Researcher: This site on an MPN domain-containing protein mixes exposed hydrophobic side chains with charged ones and the edge of a strand. How can a nanobody cover the greasy parts without leaving buried polar groups unpaired?

The target is: MYDYELTLPTAAKQILEKAAEILADTYLRGDTYANPDKVKEYLRFKLGGLERETFAVMLLDNQNRLIDYVELFYGTIDAASIYPREVVKLTLKENAAAVILAHNHPSGIAEPSQADKHITERLKQALALVDIRILDHIIIGEDSVSFAERGLL

The starting nanobody is: QVQLVETGGGLVQPGGSLRLSCTASGFSISFHTTNWVRQAPGKGLEWLSSILPIEGETLYADSVKGRFTISRDNAKNTLYLQMNSLQPDDTAVYFCAKSSSFGNIEDFNYWGQGTQVTVSS

Predicted structure:
Amino acid sequence: MYDYELTLPTAAKQILEKAAEILADTYLRGDTYANPDKVKEYLRFKLGGLERETFAVMLLDNQNRLIDYVELFYGTIDAASIYPREVVKLTLKENAAAVILAHNHPSGIAEPSQADKHITERLKQALALVDIRILDHIIIGEDSVSFAERGLL
Amino acid sequence: QVQLVETGGGLVQPGGSLRLSCTASGFSISFHTTNWVRQAPGKGLEWLSSILPIEGETLYADSVKGRFTISRDNAKNTLYLQMNSLQPDDTAVYFCAKSSSFGNIEDFNYWGQGTQVTVSS
């Protein structure tokens, strides 16, 4: 009732946020690539149930340990709303060696759109020029879809 | 290493205005959601406003919409809250906070120490 955010936090959302931090501390501050199911669970806890389409970046060090999680862009995912330059600036500022990209589909359907595929390729090219790897792009709906598992990277 | 420091609180008469500042260090406010939250005496935390990364979309609680304005100066790494038409029920400790997302106080991972605002005749 008294929550003035765009969405009213619920007891369930509060629990999910605490669970996400436990997953991060237990599994993702070590080698995140050794725990791909924990990455998907973390992202589901962070992005699941959001009413706005949200584009997030998991920043990883050279041992693929989670440095930070940032929700960077909000709104429809397309070339006009996602700026590769800003992703590059963030990764350099944070001294990231790799990233995992993520966004949600509020519809619940996690199938990658053509826009999702296009922006992922643009970001891959931009980050490769500065020696930063994209390890995956994960779409959160009712289920999760991994670009890497689908052969889309 | 991440720090947030609020300044600008004080005593003001009803109907008055006050501008709060929050200087950030250890991170860039241009890449992270930054927020204003208040806690009135004997009450819980109340989210007031957020400014989102990059393009700087602003969001407001209904209780302050039209009276309060969030802004930032990326060059000074400083967040502001301009508060107009202040009333006694605006009396609170005001905090700025950094978060990875908006809309959920539980996700606010770094907080300042707060600055007291008192609205009284």
């Amino acid at each position: 009732m008294y929550d003035y955010e765009l969405t009213l936090p619920t007891a369930a959302k509060q629990i999910l946020e605490k669970a996400a931090e436990i997953l991060a501390d237990t599994y993702l501050r070590g080698d995140t690539y050794a725990n791909p199911d924990k990455v998907k669970e973390y992202l589901r806890f962070k992005l699941g149930g959001l009413e706005r389409e949200t584009f997030a970046v998991m920043l990883l060090d050279n041992q693929n340990r989670l440095i930070d999680y940032v929700e960077l862009f909000y709104g429809t995912i397309d070339a006009a709303s996602i700026y590769p330059r800003e992703v590059v600036k963030l990764t350099l500022k944070e001294n990231a060696a790799a990233v995992i990209l993520a966004h949600n589909h509020p519809s619940g359907i996690a199938e990658p759109s053509q826009a999702d595929k296009h922006i992922t390729e643009r970001l891959k090219q931009a980050l490769a020029l500065v020696d930063i790897r994209i390890l995956d792009h994960i779409i959160i709906g009712e289920d999760s879809v991994s670009f890497a598992e689908r052969g889309l990277l | 290493q991440v720090q947030l420091v609020e300044t600008g609180g004080g005593l003001v008469q009803p109907g008055g205005s006050l501008r709060l500042s929050c200087t950030a260090s250890g991170f860039s406010i241009s890449f992270h959601t930054t927020n204003w939250v208040r806690q009135a005496p004997g009450k819980g935390l109340e989210w007031l406003s957020s400014i989102l990364p990059i393009e700087g979309e602003t969001l407001y609680a209904d209780s302050v919409k039209g009276r309060f304005t969030i802004s930032r100066d990326n060059a000074k790494n400083t967040l502001y809250l301009q508060m107009n038409s202040l009333q006694p029920d605006d009396t609170a400790v005001y905090f700025c906070a950094k978060s990875s997302s908006f809309g959920n106080i539980e996700d606010f991972n770094y907080w300042g120490q707060g600055t007291q605002v008192t609205v009284s005749s």

Modeller: It starts with CDR1 against target K89 and L90, CDR2 over target L72 to Y74, and CDR3 alongside target E71. Every structure here, and every mutation's effect on the interface, is predicted rather than measured. Each variant mutates the running best nanobody and is compared with it.

Researcher: What does F31V/L59A do? F31 rests on target K89 and L90, while L59 grazes target R52.

Modeller: The calculation disfavors it and gives no reliable pose. Valine may be too short to cover that patch, though L59A could contribute.

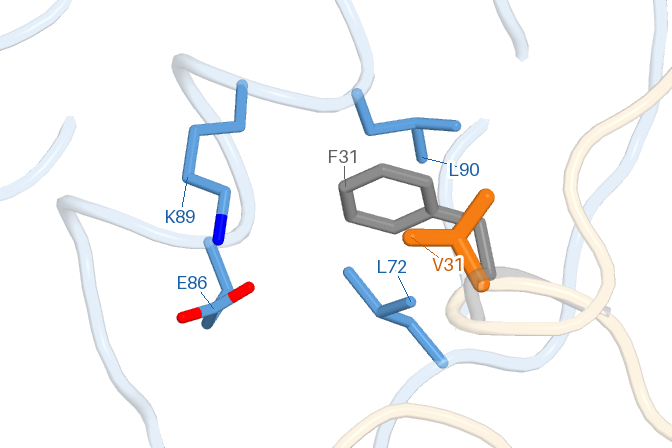
F31V overlaid on the earlier pose, with the old side chain gray, the new one orange, and target L72, E86, K89 and L90 blue. The close-ups each come from a single predicted structure, whose polar contacts are dashed; the text goes by what most predictions agree on, which may be fewer bonds.

Researcher: And H32F/S101L? H32 brushes target D68, V70 and E94, and S101 lies against target E71.

Modeller: It makes little difference and is not kept. The nanobody sits differently, with F32 skimming target T76 and L101 on target I119, so this says little about the original contacts.

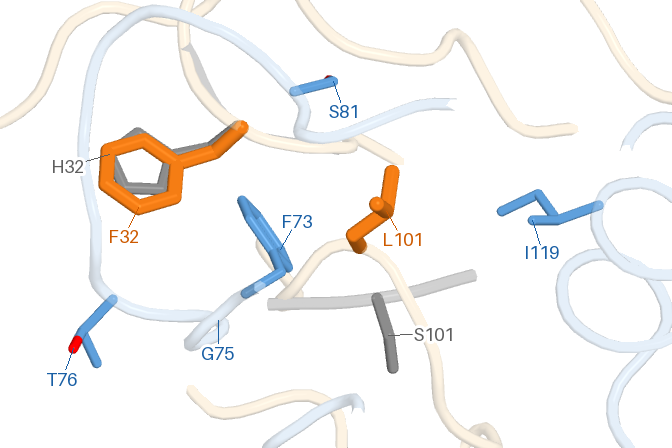
H32F/S101L near target F73, T76 and I119, with the old binder overlaid on the new pose.

Researcher: S101R/E106N changes that serine again, plus E106, which contacts target Q14.

Modeller: The calculation is indifferent, so the start stays. In a shifted pose, R101 forms salt bridges with target E17 and E71 and hydrogen-bonds to the target K46 backbone, while N106 makes only glancing contact. Gains and losses may cancel.

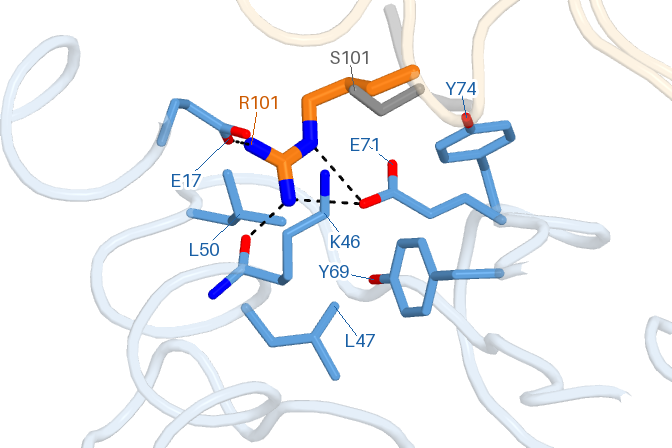
S101R among target E17, K46, L50 and E71.

Researcher: What about F102L/N104V? F102 leans on target Y74, and N104 hardly reaches target P9, K13 and E17.

Modeller: This pair is favored and becomes the running best. L102 keeps target Y74, and V104 meets target Y2 and K13. The pose shifts, bringing F31 onto target L72 and H32 onto target V70, while S100 and S101 loosen from the target strand. Added nonpolar contact may explain the gain, but neither mutation is isolated.

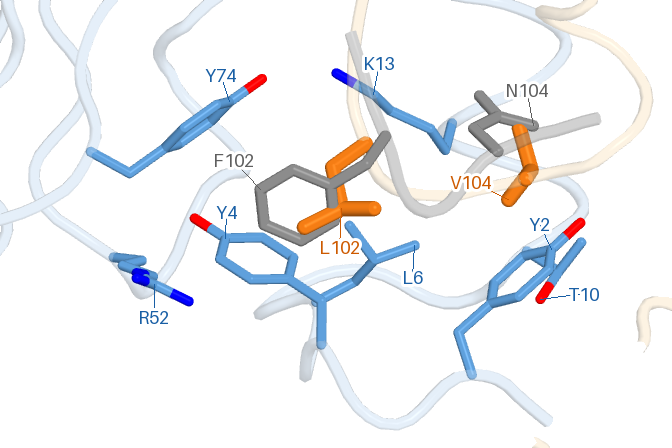
F102L/N104V with target Y2, K13 and Y74.

Researcher: In I54Y/I105P, I54 nestles among target L72, F73, Y83 and E86, and I105 touches target Y2.

Modeller: That variant is strongly disfavored, with no dependable pose. Tyrosine may overfill the hollow, or proline may distort CDR3.

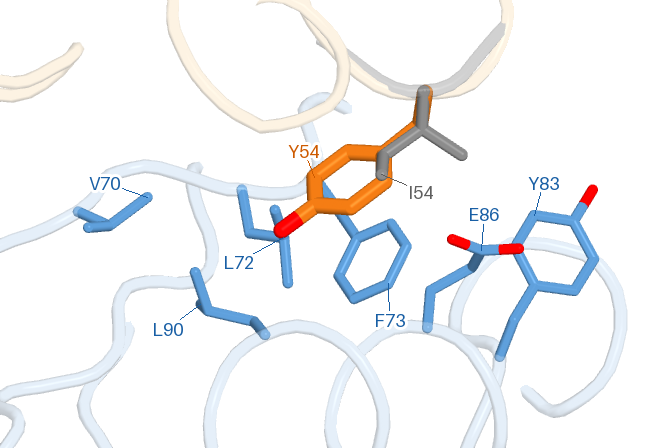
I54Y overlaid on the earlier pose, near target L72, F73, Y83 and E86.

Researcher: How does S101N/G103Y fare? S101 now only grazes target E17, E71 and Y74, and G103 skims target Y2 and L6.

Modeller: The calculation heavily disfavors it and cannot place the nanobody confidently. Such light contacts don't explain that, though glycine may permit a turn that tyrosine resists.

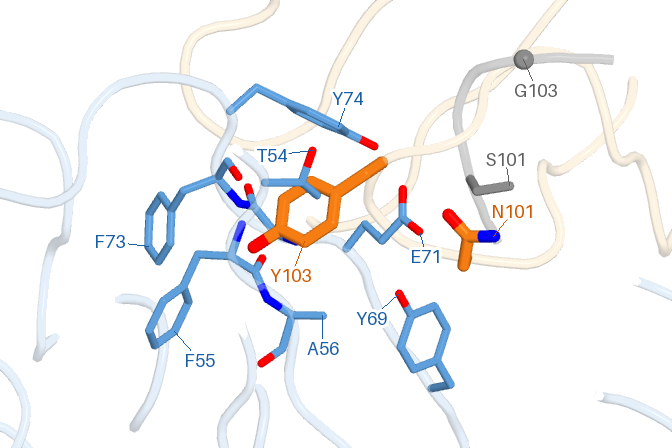
S101N/G103Y overlaid on the earlier pose, near target Y69, E71 and Y74.

Researcher: L59Y/S101H pairs the same serine with L59, which now lacks a steady target contact.

Modeller: It is sharply disfavored, and the pose is uncertain. Size alone is a doubtful explanation at binder position 101, since arginine was tolerated in the starting design.

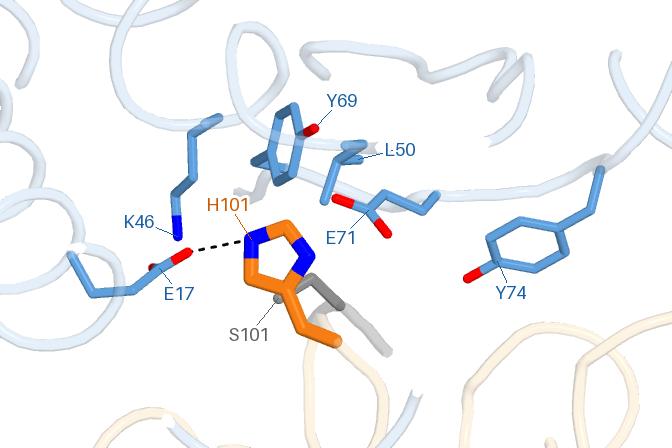
S101H beside target E17, K46, E71 and Y74.

Researcher: What of S28T/H32Y? S28 lightly touches target K93, and H32 sits on target V70.

Modeller: It is disfavored by a wide margin, leaving no trustworthy pose. The old contacts offer no clear reason.

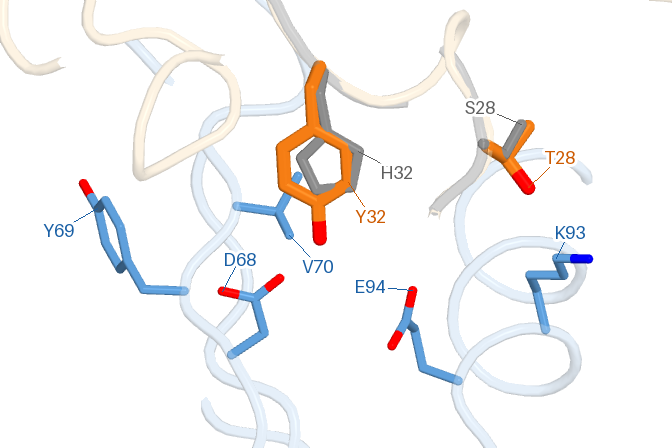
S28T/H32Y overlaid on the earlier pose, near target D68, V70, K93 and E94.

Researcher: And H32Y/F108M, where F108 just reaches target Y2?

Modeller: The calculation favors it, and both mutations carry forward. Y32 stays on target V70 and hydrogen-bonds to target D68 and E94, while M108 has no steady contact. S100 now bonds to the backbone of target Y69 and E71, and S101 returns to target E71. Tyrosine's hydroxyl plausibly helps by reaching the acids, but the same mutation lost alongside S28T, so its companion matters or the prediction is unstable.

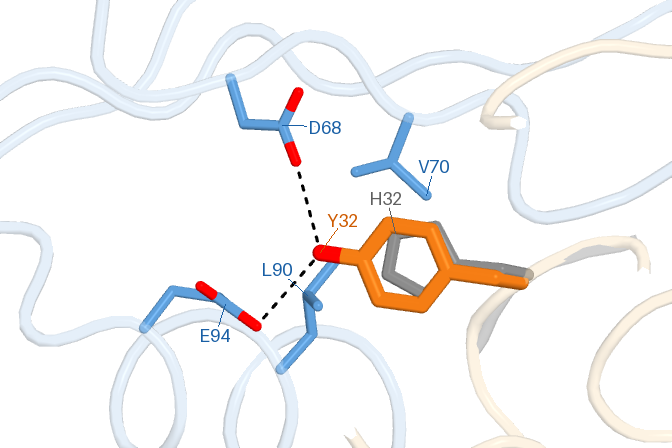
H32Y with target D68, V70, L90 and E94.

Researcher: S28E/S100T changes the serine near target K93 and the one bonded to the target strand.

Modeller: It is neither favored nor disfavored, and is not kept. T100 preserves the strand bonds, E28 finds no steady partner, and Y32 loses its bond to target D68. Threonine seems able to stand in for serine.

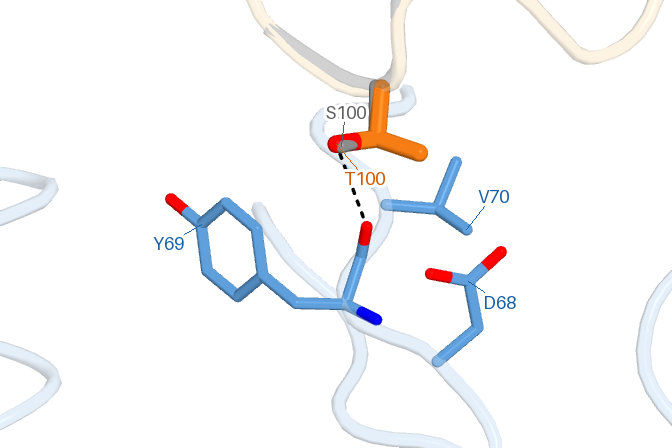
S100T beside target D68, Y69 and V70.

Researcher: What happens with P53D/G103S? P53 presses on target L72, and G103 brushes target Y2.

Modeller: The pair is strongly disfavored, and no clear pose emerges. Aspartate would put charge against a leucine, and both mutations could alter loop shape.

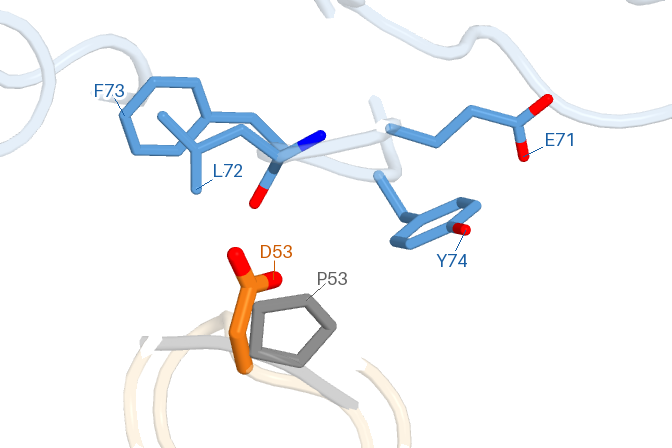
P53D overlaid on the earlier pose, near target E71, L72, F73 and Y74.

Researcher: S100T/L102W changes the strand-bonding serine and L102, which contacts target Y2 and Y74 and bonds through its backbone to target E71 and Y74.

Modeller: The calculation greatly disfavors this, with placement unresolved. Since S100T was tolerated alongside S28E, tryptophan's bulk is the likelier cause.

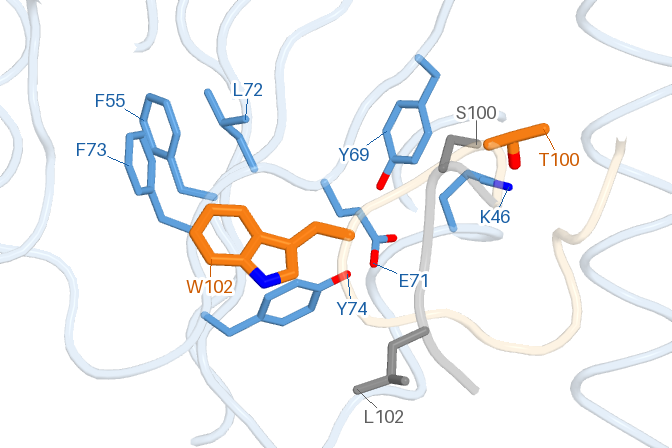
S100T/L102W overlaid on the earlier pose, near target Y69, E71 and Y74.

Researcher: And P53E/S100H, at the contacts with target L72 and the strand backbone?

Modeller: This too is heavily disfavored and lacks a credible pose. Charge may again suit target L72 poorly, and histidine may crowd the strand.

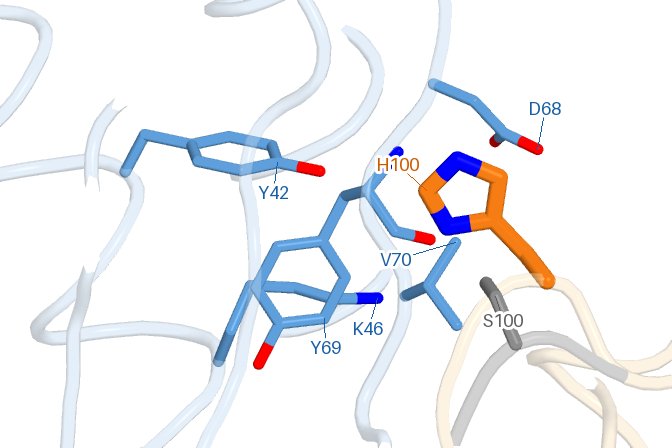
S100H overlaid on the earlier pose, near target Y42, K46, D68 and Y69.

Researcher: In E57Q/V104N, E57 has a salt bridge with target R52, and V104 lies against target K13, Q14 and E17.

Modeller: The variant is disfavored. Q57 has no steady contact, and N104 moves to target P9. Losing either the charge pair or valine's fit against the helix could account for it.

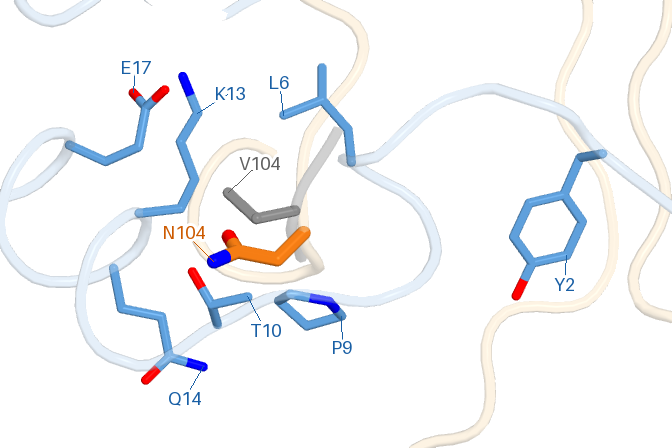
V104N with target P9, K13, Q14 and E17.

Researcher: How about S100M/V104G, at those same strand and helix contacts?

Modeller: The calculation disfavors it severely. The pose shifts, M100 touches target Y69 without the strand hydrogen bonds, and G104 has no steady partner. Both losses probably matter.

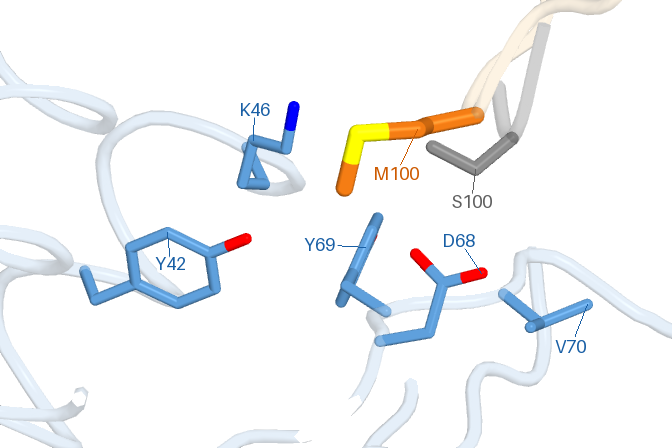
S100M beside target Y42, K46, D68 and Y69.

Researcher: What comes of S101P/G103E? S101 rests on target E71, and G103 skims target Y2.

Modeller: It is strongly disfavored, with no reliable pose. Proline may strain the loop, and glutamate may take away flexibility that glycine provides.

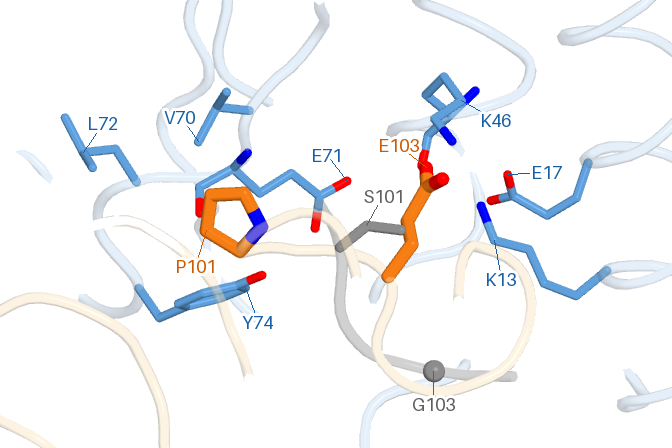
S101P/G103E overlaid on the earlier pose, near target E17, K46, E71 and Y74.

Researcher: What does T33I/S100N do? T33 grazes target Y74, and S100 bonds to the backbone of target Y69 and E71.

Modeller: It is favored and becomes the running best. I33 settles against target Y74, while N100 keeps the strand bonds and adds one to target D68, which Y32 releases. S101 gains a hydrogen bond to target K46. Better cover of the aromatic ring and a rearranged polar network may both help.

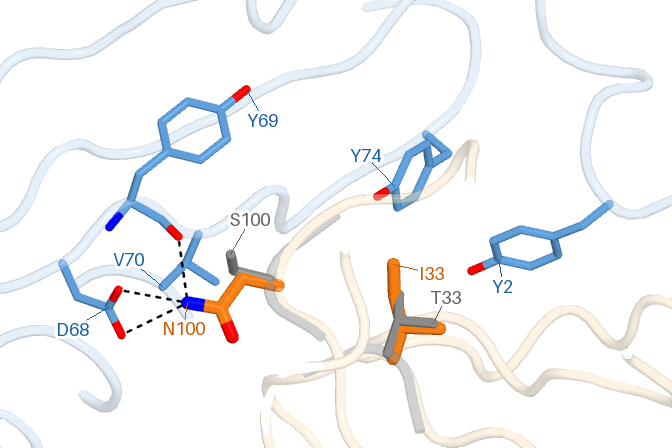
T33I/S100N with target D68, Y69, V70 and Y74.

Researcher: Which design is best overall?

Modeller: The one carrying H32Y/T33I/S100N/F102L/N104V/F108M, which the calculation favors far above the start and places confidently.

Its sequence is: QVQLVETGGGLVQPGGSLRLSCTASGFSISFYITNWVRQAPGKGLEWLSSILPIEGETLYADSVKGRFTISRDNAKNTLYLQMNSLQPDDTAVYFCAKSNSLGVIEDMNYWGQGTQVTVSS

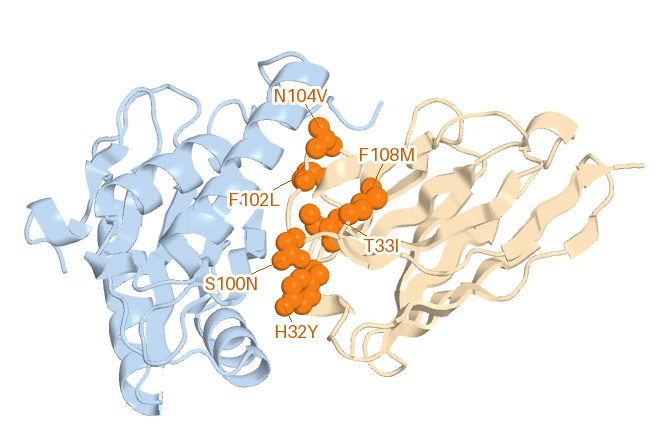
The whole final complex, with the target pale blue, the binder pale orange, and side chains that differ from the start as orange spheres.

Researcher: So what does this target want from a binder?

Modeller: The predictions favor nonpolar cover over target L72 to Y74, supplied by binder F31, I33, L52, P53, I54 and L102, with binder V104 against the helix at target K13 and Q14. They favor a compact polar residue at binder position 100 that pairs with the target strand. Around that core, binder Y32 bonds to target E94, binder E55 to target Y83, and binder E57 pairs with target R52.

They disfavor variants that put an acid at binder position 53, tyrosine at 54, tryptophan at 102 or a bulky residue at 100, and those that shrink F31, neutralize E57 or replace G103 or V104. Because the mutations come in pairs, each single-position preference remains an inference.